Tuning a helical minibinder against an ArsR-family regulator

The target is a DNA-binding transcriptional regulator of the ArsR family. The starting binder covers a long strip of its surface, running from a hydrophobic patch bordered by arginines, past a tryptophan, to a mixture of nonpolar and charged side chains nearer the C-terminus. All structures here are computed, and computation, not measurement, decides whether a swap strengthens, weakens or maintains binding.

Target sequence: MVVEDEPADRLFHALADATRRDILRRSVDGELSVSRLAELYPMSFAAVQKHVAVLERAGLVSKTRQGREQLVRTRPDAVRRARQALDHLESLWHGRVDRMADLLAEPEGPRTREAPERKGTDR

Starting binder, 69 residues: GEEERRRRAERLRELHRQFFEKLKAEEDEIERFRLALAWDALLDELEENINDPAAVDAALDGMASLIAQ

Predicted starting complex, target first:
Amino acid sequence: MVVEDEPADRLFHALADATRRDILRRSVDGELSVSRLAELYPMSFAAVQKHVAVLERAGLVSKTRQGREQLVRTRPDAVRRARQALDHLESLWHGRVDRMADLLAEPEGPRTREAPERKGTDR
Amino acid sequence: GEEERRRRAERLRELHRQFFEKLKAEEDEIERFRLALAWDALLDELEENINDPAAVDAALDGMASLIAQ
């Protein structure tokens, strides 16, 4: 198996978890330390550290020392690049929805009534 | 029956339209990403279960819930 170590794959993995997305949202202003973040979630400090490490490895956050604390800051440029990688998926949603809607509308039995499926949708 | 199938198809198309408008209106890039991933996962769920009406209805309900957030 060829494993492609793609930045996009790391970004998708990092963003697939609800806790990590919430950490990103809270860390936009860079005001929260890892310790403060850990207080906001019903999980161990180590579990929160692991989430932050996944985000950092994906390039979605950086940590900056301020005194005894490490402040976590979301990197907007990396989030924007991840968003752009999803733009292609979004452009395909129209066709997927059209196909599924047609499938949902199809009768399961013999077809002796009107009209086959209508042709694709307007874009 | 046929009426229920048509209702499900129309519901999906309307939910997609509503979701697209919600996504375009969202200024928070992280929230847009969350919405996009959640929607894509719901489309996958619907596609995998297209022949199971109860599962289809559950996926459509999930889509409606996502939009209402």

Initially, the binder's first helix lies along the target from E90 to P107. Its second helix sets F33 against target F12, L15, A82 and L86, puts R34 beside target R21, and offers acidic side chains to target R25 and R96. Each trial alters the parent, meaning the best design so far, and its swaps carry forward only if the variant ranks better.

1. F33A ranks better and becomes the parent. The phenyl ring rests against target F12, L15, A82 and L86, whereas alanine only grazes L15 and L86. Meanwhile, binder I30 gains contact with target R21 and R25. The ring may be too bulky to let the second helix settle, despite all the surface it touches.

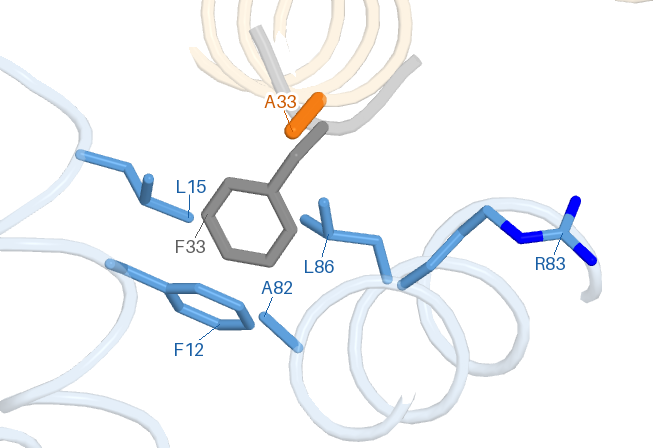
F33A near target F12, L15, A82, R83 and L86, with the old side chain gray, the new one orange and target residues blue. These views use one predicted model apiece and draw its polar contacts as dashes; the text counts only contacts that most of the models share.

2. R32W/A36Y weakens predicted binding. Binder R32 sits near the like-charged target R83 but forms salt bridges with target D87 and E90, which tryptophan cannot make. Tyrosine at 36 keeps contact with target W93 and adds L89. The lost bridges may outweigh the added packing, although neither swap is tested alone.

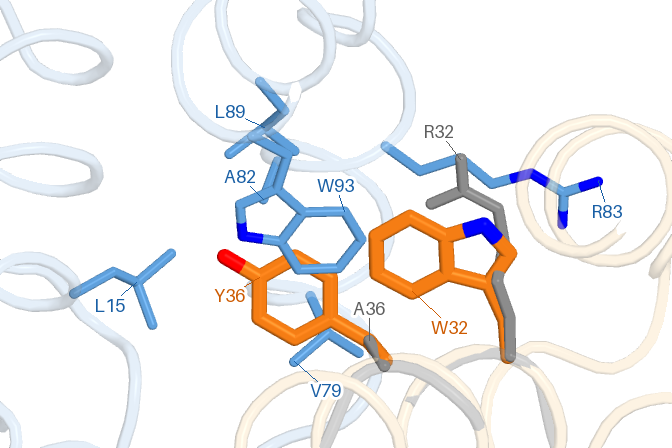
R32W/A36Y with target residues including R83, L89 and W93.

3. H16L/R34L is superior by the score, and both swaps carry forward. Binder L16 touches target H94 as well as W93 and V97. Leucine at 34 removes a positive charge beside target R21, keeps that contact and reaches target L24. The binder shifts, bringing its F20 and L23 onto target L89 and its E31 into a salt bridge with target R21. Relief of repulsion is a plausible cause, but the credit cannot be divided between the swaps.

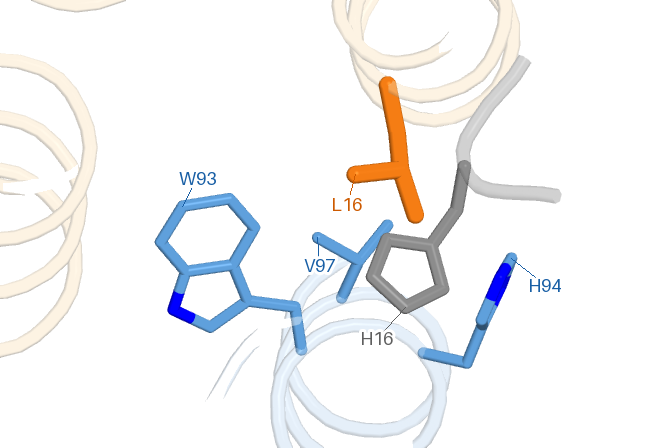
H16L beside target W93, H94 and V97.

4. E27K ranks worse than the parent. Neither side chain at this loop position holds a steady contact with the target, so contacts do not explain the result. Added positive charge might be unwelcome near an arginine-rich surface.

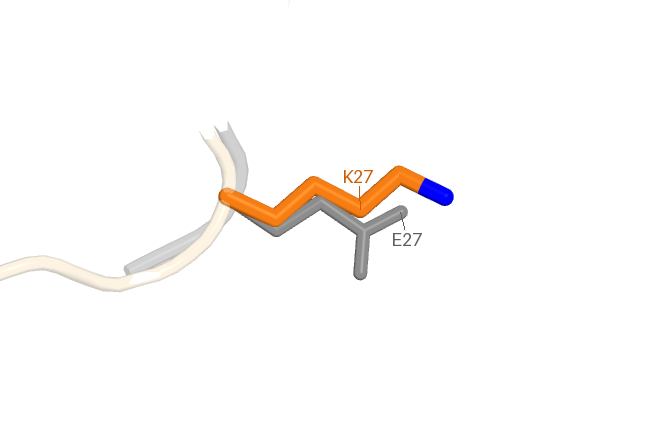
E27K, with no target residue close enough to be drawn.

5. With E47Y, predicted binding is about the same, and the parent stays. This second-helix position loses its salt bridge to target R96 but still touches M100. Nearby, binder L43 trades target M100 for V97, while binder F19 leaves target W93. The bridge appears dispensable, or else the ring compensates for it.

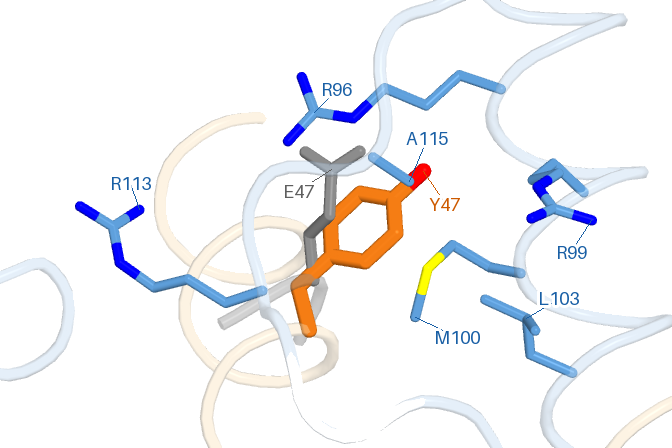
E47Y among target residues including R96, R99, M100 and L103.

6. A33Q/L42K is inferior by the score. In the parent, binder A33 now nestles against target A82, R83 and L86, of which glutamine retains only L86. Lysine at 42 gives up leucine's contact with target F12, and the binder moves off target L89. Crowding at 33 and lost hydrophobic packing at 42 are both possible causes.

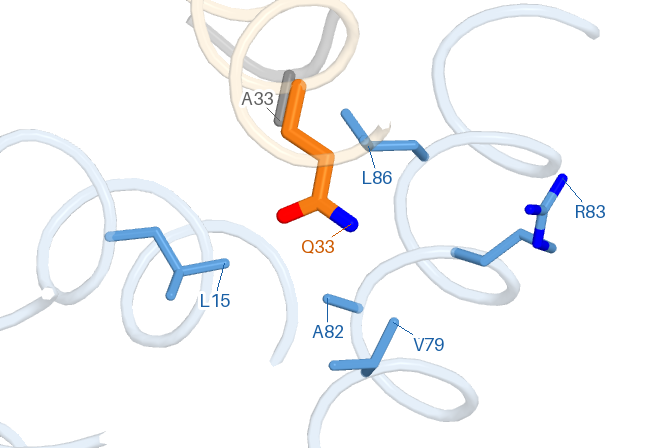
A33Q near target L15, V79, A82, R83 and L86.

7. A33S strengthens predicted binding and gives the next parent. Serine stays against target A82 and R83 but no longer touches L86. A small polar group may suit a spot beside an arginine, though no new hydrogen bond appears to account for the gain.

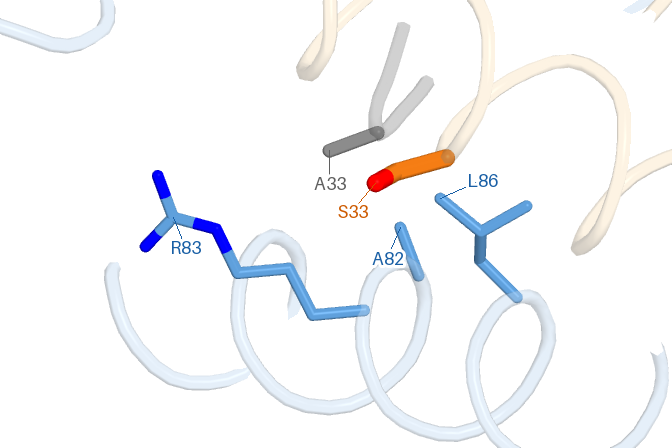
A33S beside target A82, R83 and L86.

8. L16F ranks worse. In the current parent, L16 on the first helix has no lasting target contact, while phenylalanine reaches target W93, H94 and V97. These contacts leave the decline unexplained, and they show that touching more of the target need not improve a design.

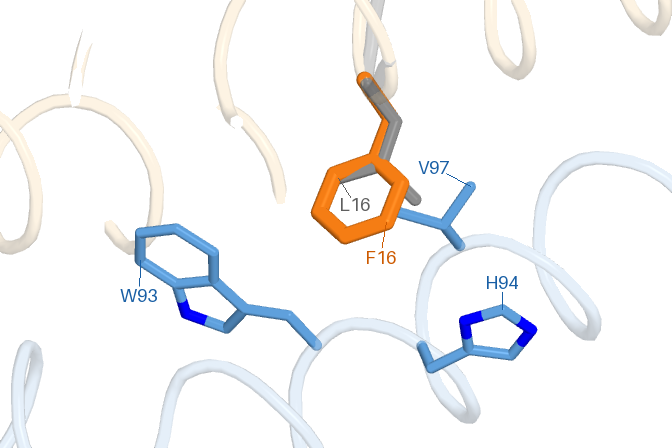
L16F with target W93, H94 and V97.

9. I30D makes predicted binding far weaker. Both side chains, near the start of the second helix, touch target R25, but aspartate forms no salt bridge with it. Isoleucine probably covers the nonpolar stem of the arginine, where a carboxylate would shed water with little return. New contacts from binder F20 to target E90 and binder I50 to target M100 do not compensate.

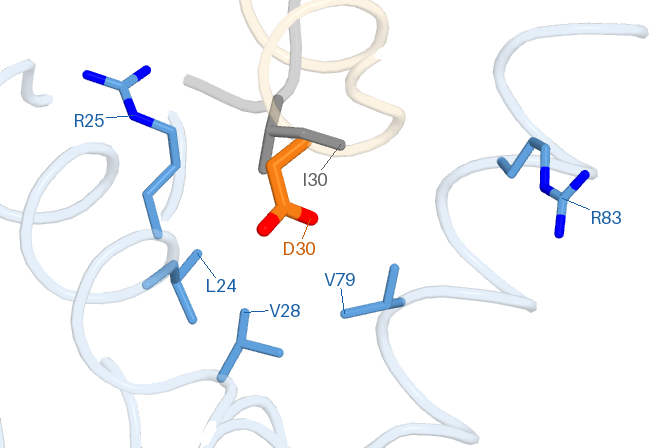
I30D near target L24, R25, V28, V79 and R83.

10. E45K ranks about level with the parent and is not kept. Binder E45, late in the second helix, touches target A8 and D9 and hydrogen-bonds to the D9 backbone, but lies near the negative charges of target E6 and D9. Lysine preserves the packing and replaces the hydrogen bond with a salt bridge to D9. Gain and loss may roughly cancel.

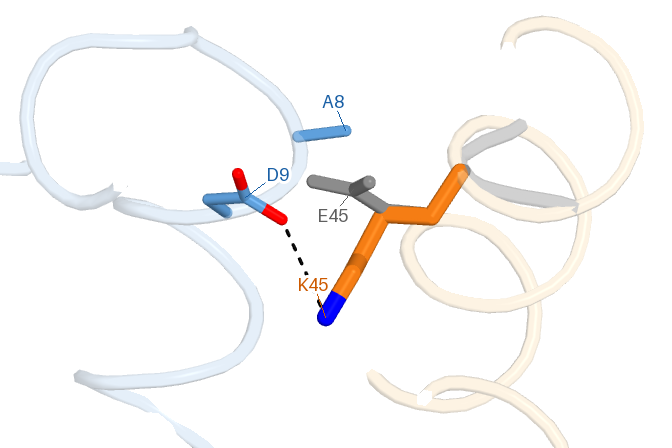
E45K beside target A8 and D9.

11. L34V is far inferior by the score. Leucine spans target R21 and L24, but the shorter valine reaches only R21. The binder repositions, and although its I30 picks up target L24, its R32 leaves target L86 and its S33 leaves target A82. Hydrophobicity alone seems insufficient here: leucine's reach, and perhaps its greater preference for helices, appear to matter.

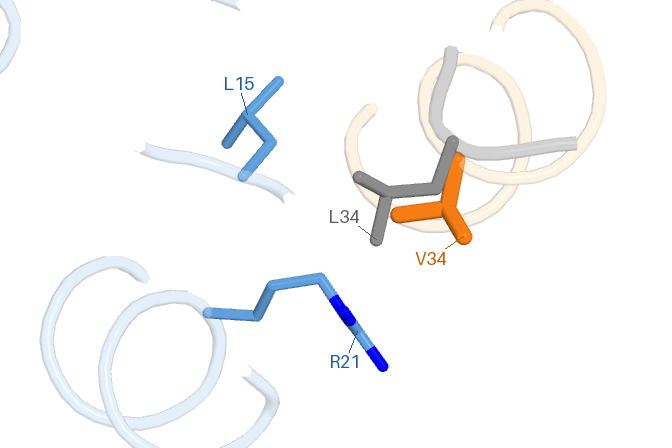
L34V with target L15 and R21.

12. E45Y leaves the ranking essentially unchanged, so the parent stands. Tyrosine touches target D9 and removes the charge repulsion, but loses the backbone hydrogen bond and the contact with target A8. Since acidic, basic and aromatic residues fare alike, this position appears tolerant.

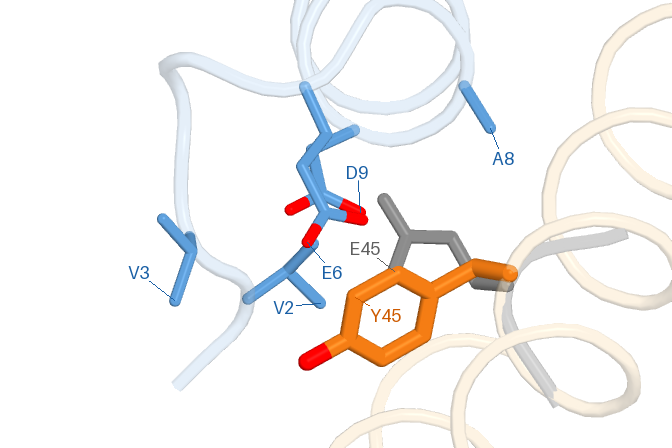
E45Y near target V2, V3, E6, A8 and D9.

13. L37Y/A38R ranks far worse. Binder L37 fits among target L11, L15, R81, A82 and A85; in the altered pose, tyrosine instead touches target F12 and hydrogen-bonds to D9. Arginine at 38 loses alanine's contact with target L15 and brings a positive charge near target R21. Either larger side chain could unseat this closely fitted face of the helix.

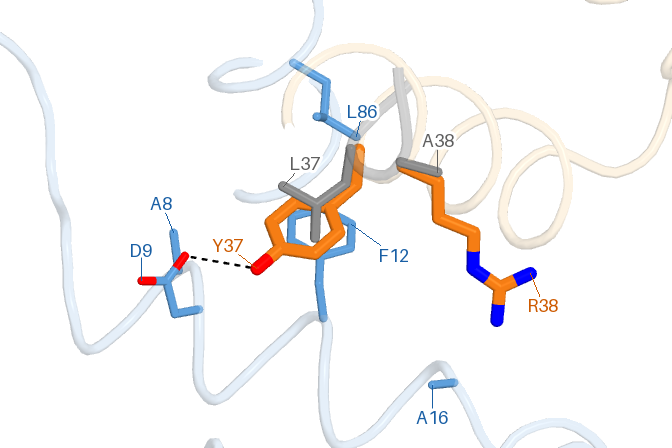
L37Y/A38R with target A8, D9, F12, A16 and L86.

14. For S33A/A41S, predicted binding is much weaker. Position 33 leaves target A82 and R83 and merely brushes L86, serine at 41 loses alanine's hold on target L11 and F12, and the binder shifts. Alanine at 33 already ranks below serine in trial 7, but the larger drop here suggests an added cost from placing a hydroxyl against the hydrophobic patch at 41.

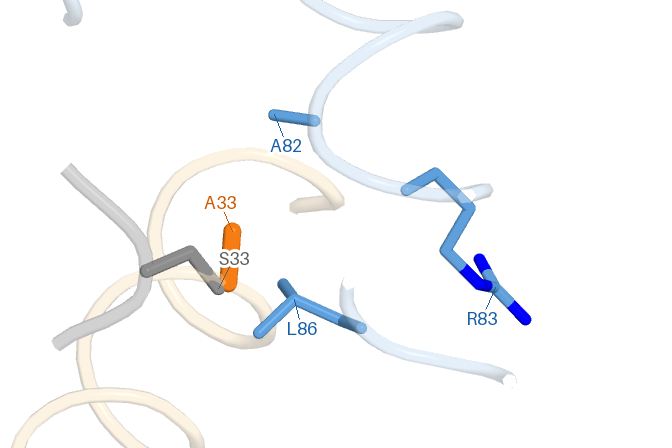
S33A beside target A82, R83 and L86.

15. S33V/I50P proves far inferior by the score. Valine adds target L86 to the A82 and R83 contacts, and proline, in the loop after the second helix, lightly touches target M100 and L104. As the pose changes, binder E31 loses its bridge to target R21 and binder L34 leaves target L24. Extra bulk at 33 or a constrained loop could be responsible.

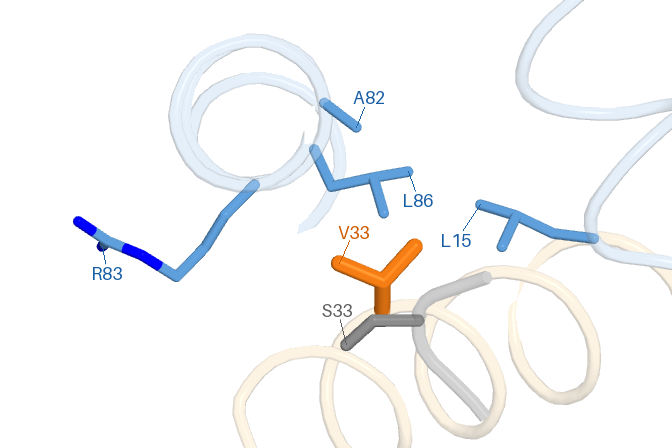
S33V near target L15, A82, R83 and L86.

16. L23E greatly weakens predicted binding. Leucine on the first helix lies against target L89, whereas glutamate pairs with target R83 and sits near the like-charged target E90. In the rearranged complex, binder E29 switches from target R83 to R80, and binder F20 and I30 lose target L89 and R25, respectively. The new salt bridge seems to displace an existing one while sacrificing hydrophobic contact.

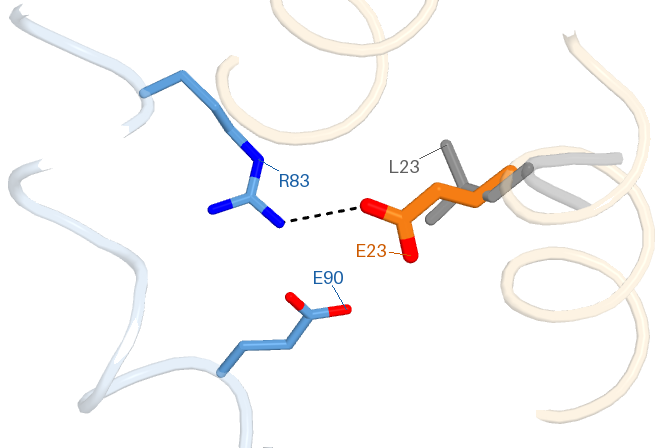
L23E with target R83 and E90.

17. L23I is comparable by the score and is not adopted. Isoleucine only skims target L86 and L89, but binder F19 gains contact with L89. Taken with the previous trial, this suggests that nonpolar character matters more than exact shape at 23.

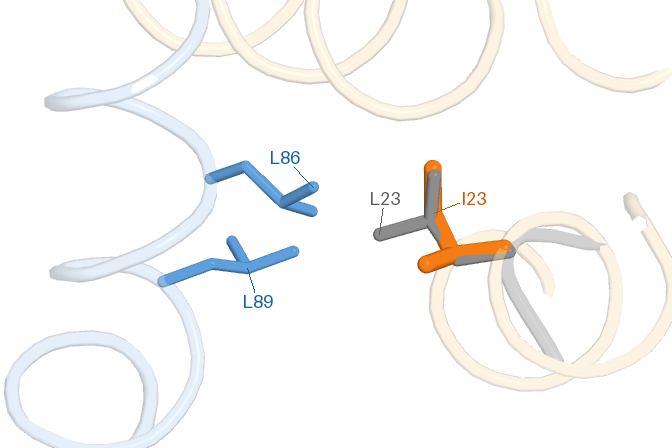
L23I beside target L86 and L89.

18. I30E ranks much worse. Glutamate loses isoleucine's contact with target R25 and scarcely reaches target R21. The binder moves, and its E31 loses both the bridge to R21 and its packing against R25. Both acids fare badly at 30, which suggests a need for nonpolar surface despite the neighboring positive charges.

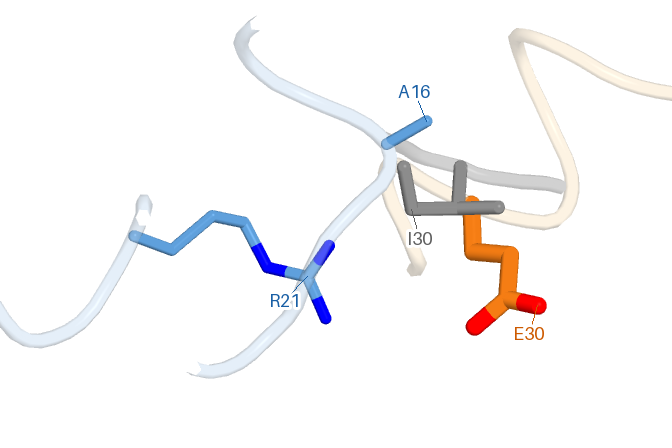
I30E near target A16 and R21.

The best design comes from trial 7. It carries H16L/F33S/R34L relative to the start, ranks far better than the starting binder, and has a confidently predicted interface.

Final sequence: GEEERRRRAERLRELLRQFFEKLKAEEDEIERSLLALAWDALLDELEENINDPAAVDAALDGMASLIAQ

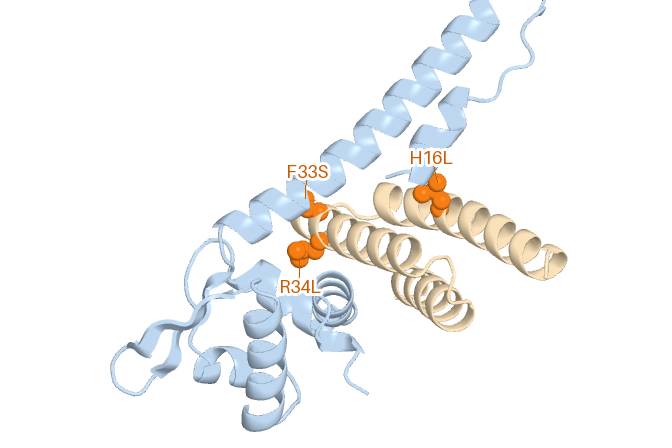
The whole final complex, with the target pale blue, the binder pale orange and side chains that differ from the start as orange spheres.

The predictions favor a binder whose second helix lies closely against the target's helical patch of L11, F12, L15, A82, A85 and L86. Binder L37 sits at the center, supported by A36, A38, A41 and L42. Leucines and alanines appear to suit this face, though these positions are changed only in paired swaps. Binder position 33 favors a small residue, with serine ahead of alanine and alanine ahead of phenylalanine. Position 34 favors leucine, which reaches target L24.

Around this core, the favored binder has isoleucine at 30 against target R25, and F20 and an aliphatic residue at 23 against target L89. Its salt bridges run from E29 to target R83, from E31 to target R21 and R25, and from D40 to target R123. Binder positions 45 and 47 tolerate the replacements tried. The predictions argue against acids at 23 or 30, valine at 34, lysine at 27 and phenylalanine at 16, and less directly against added bulk or polarity at 37, 38, 41 and 42. An extra contact or charge pair appears to be worth little here if it disturbs the seating of the second helix.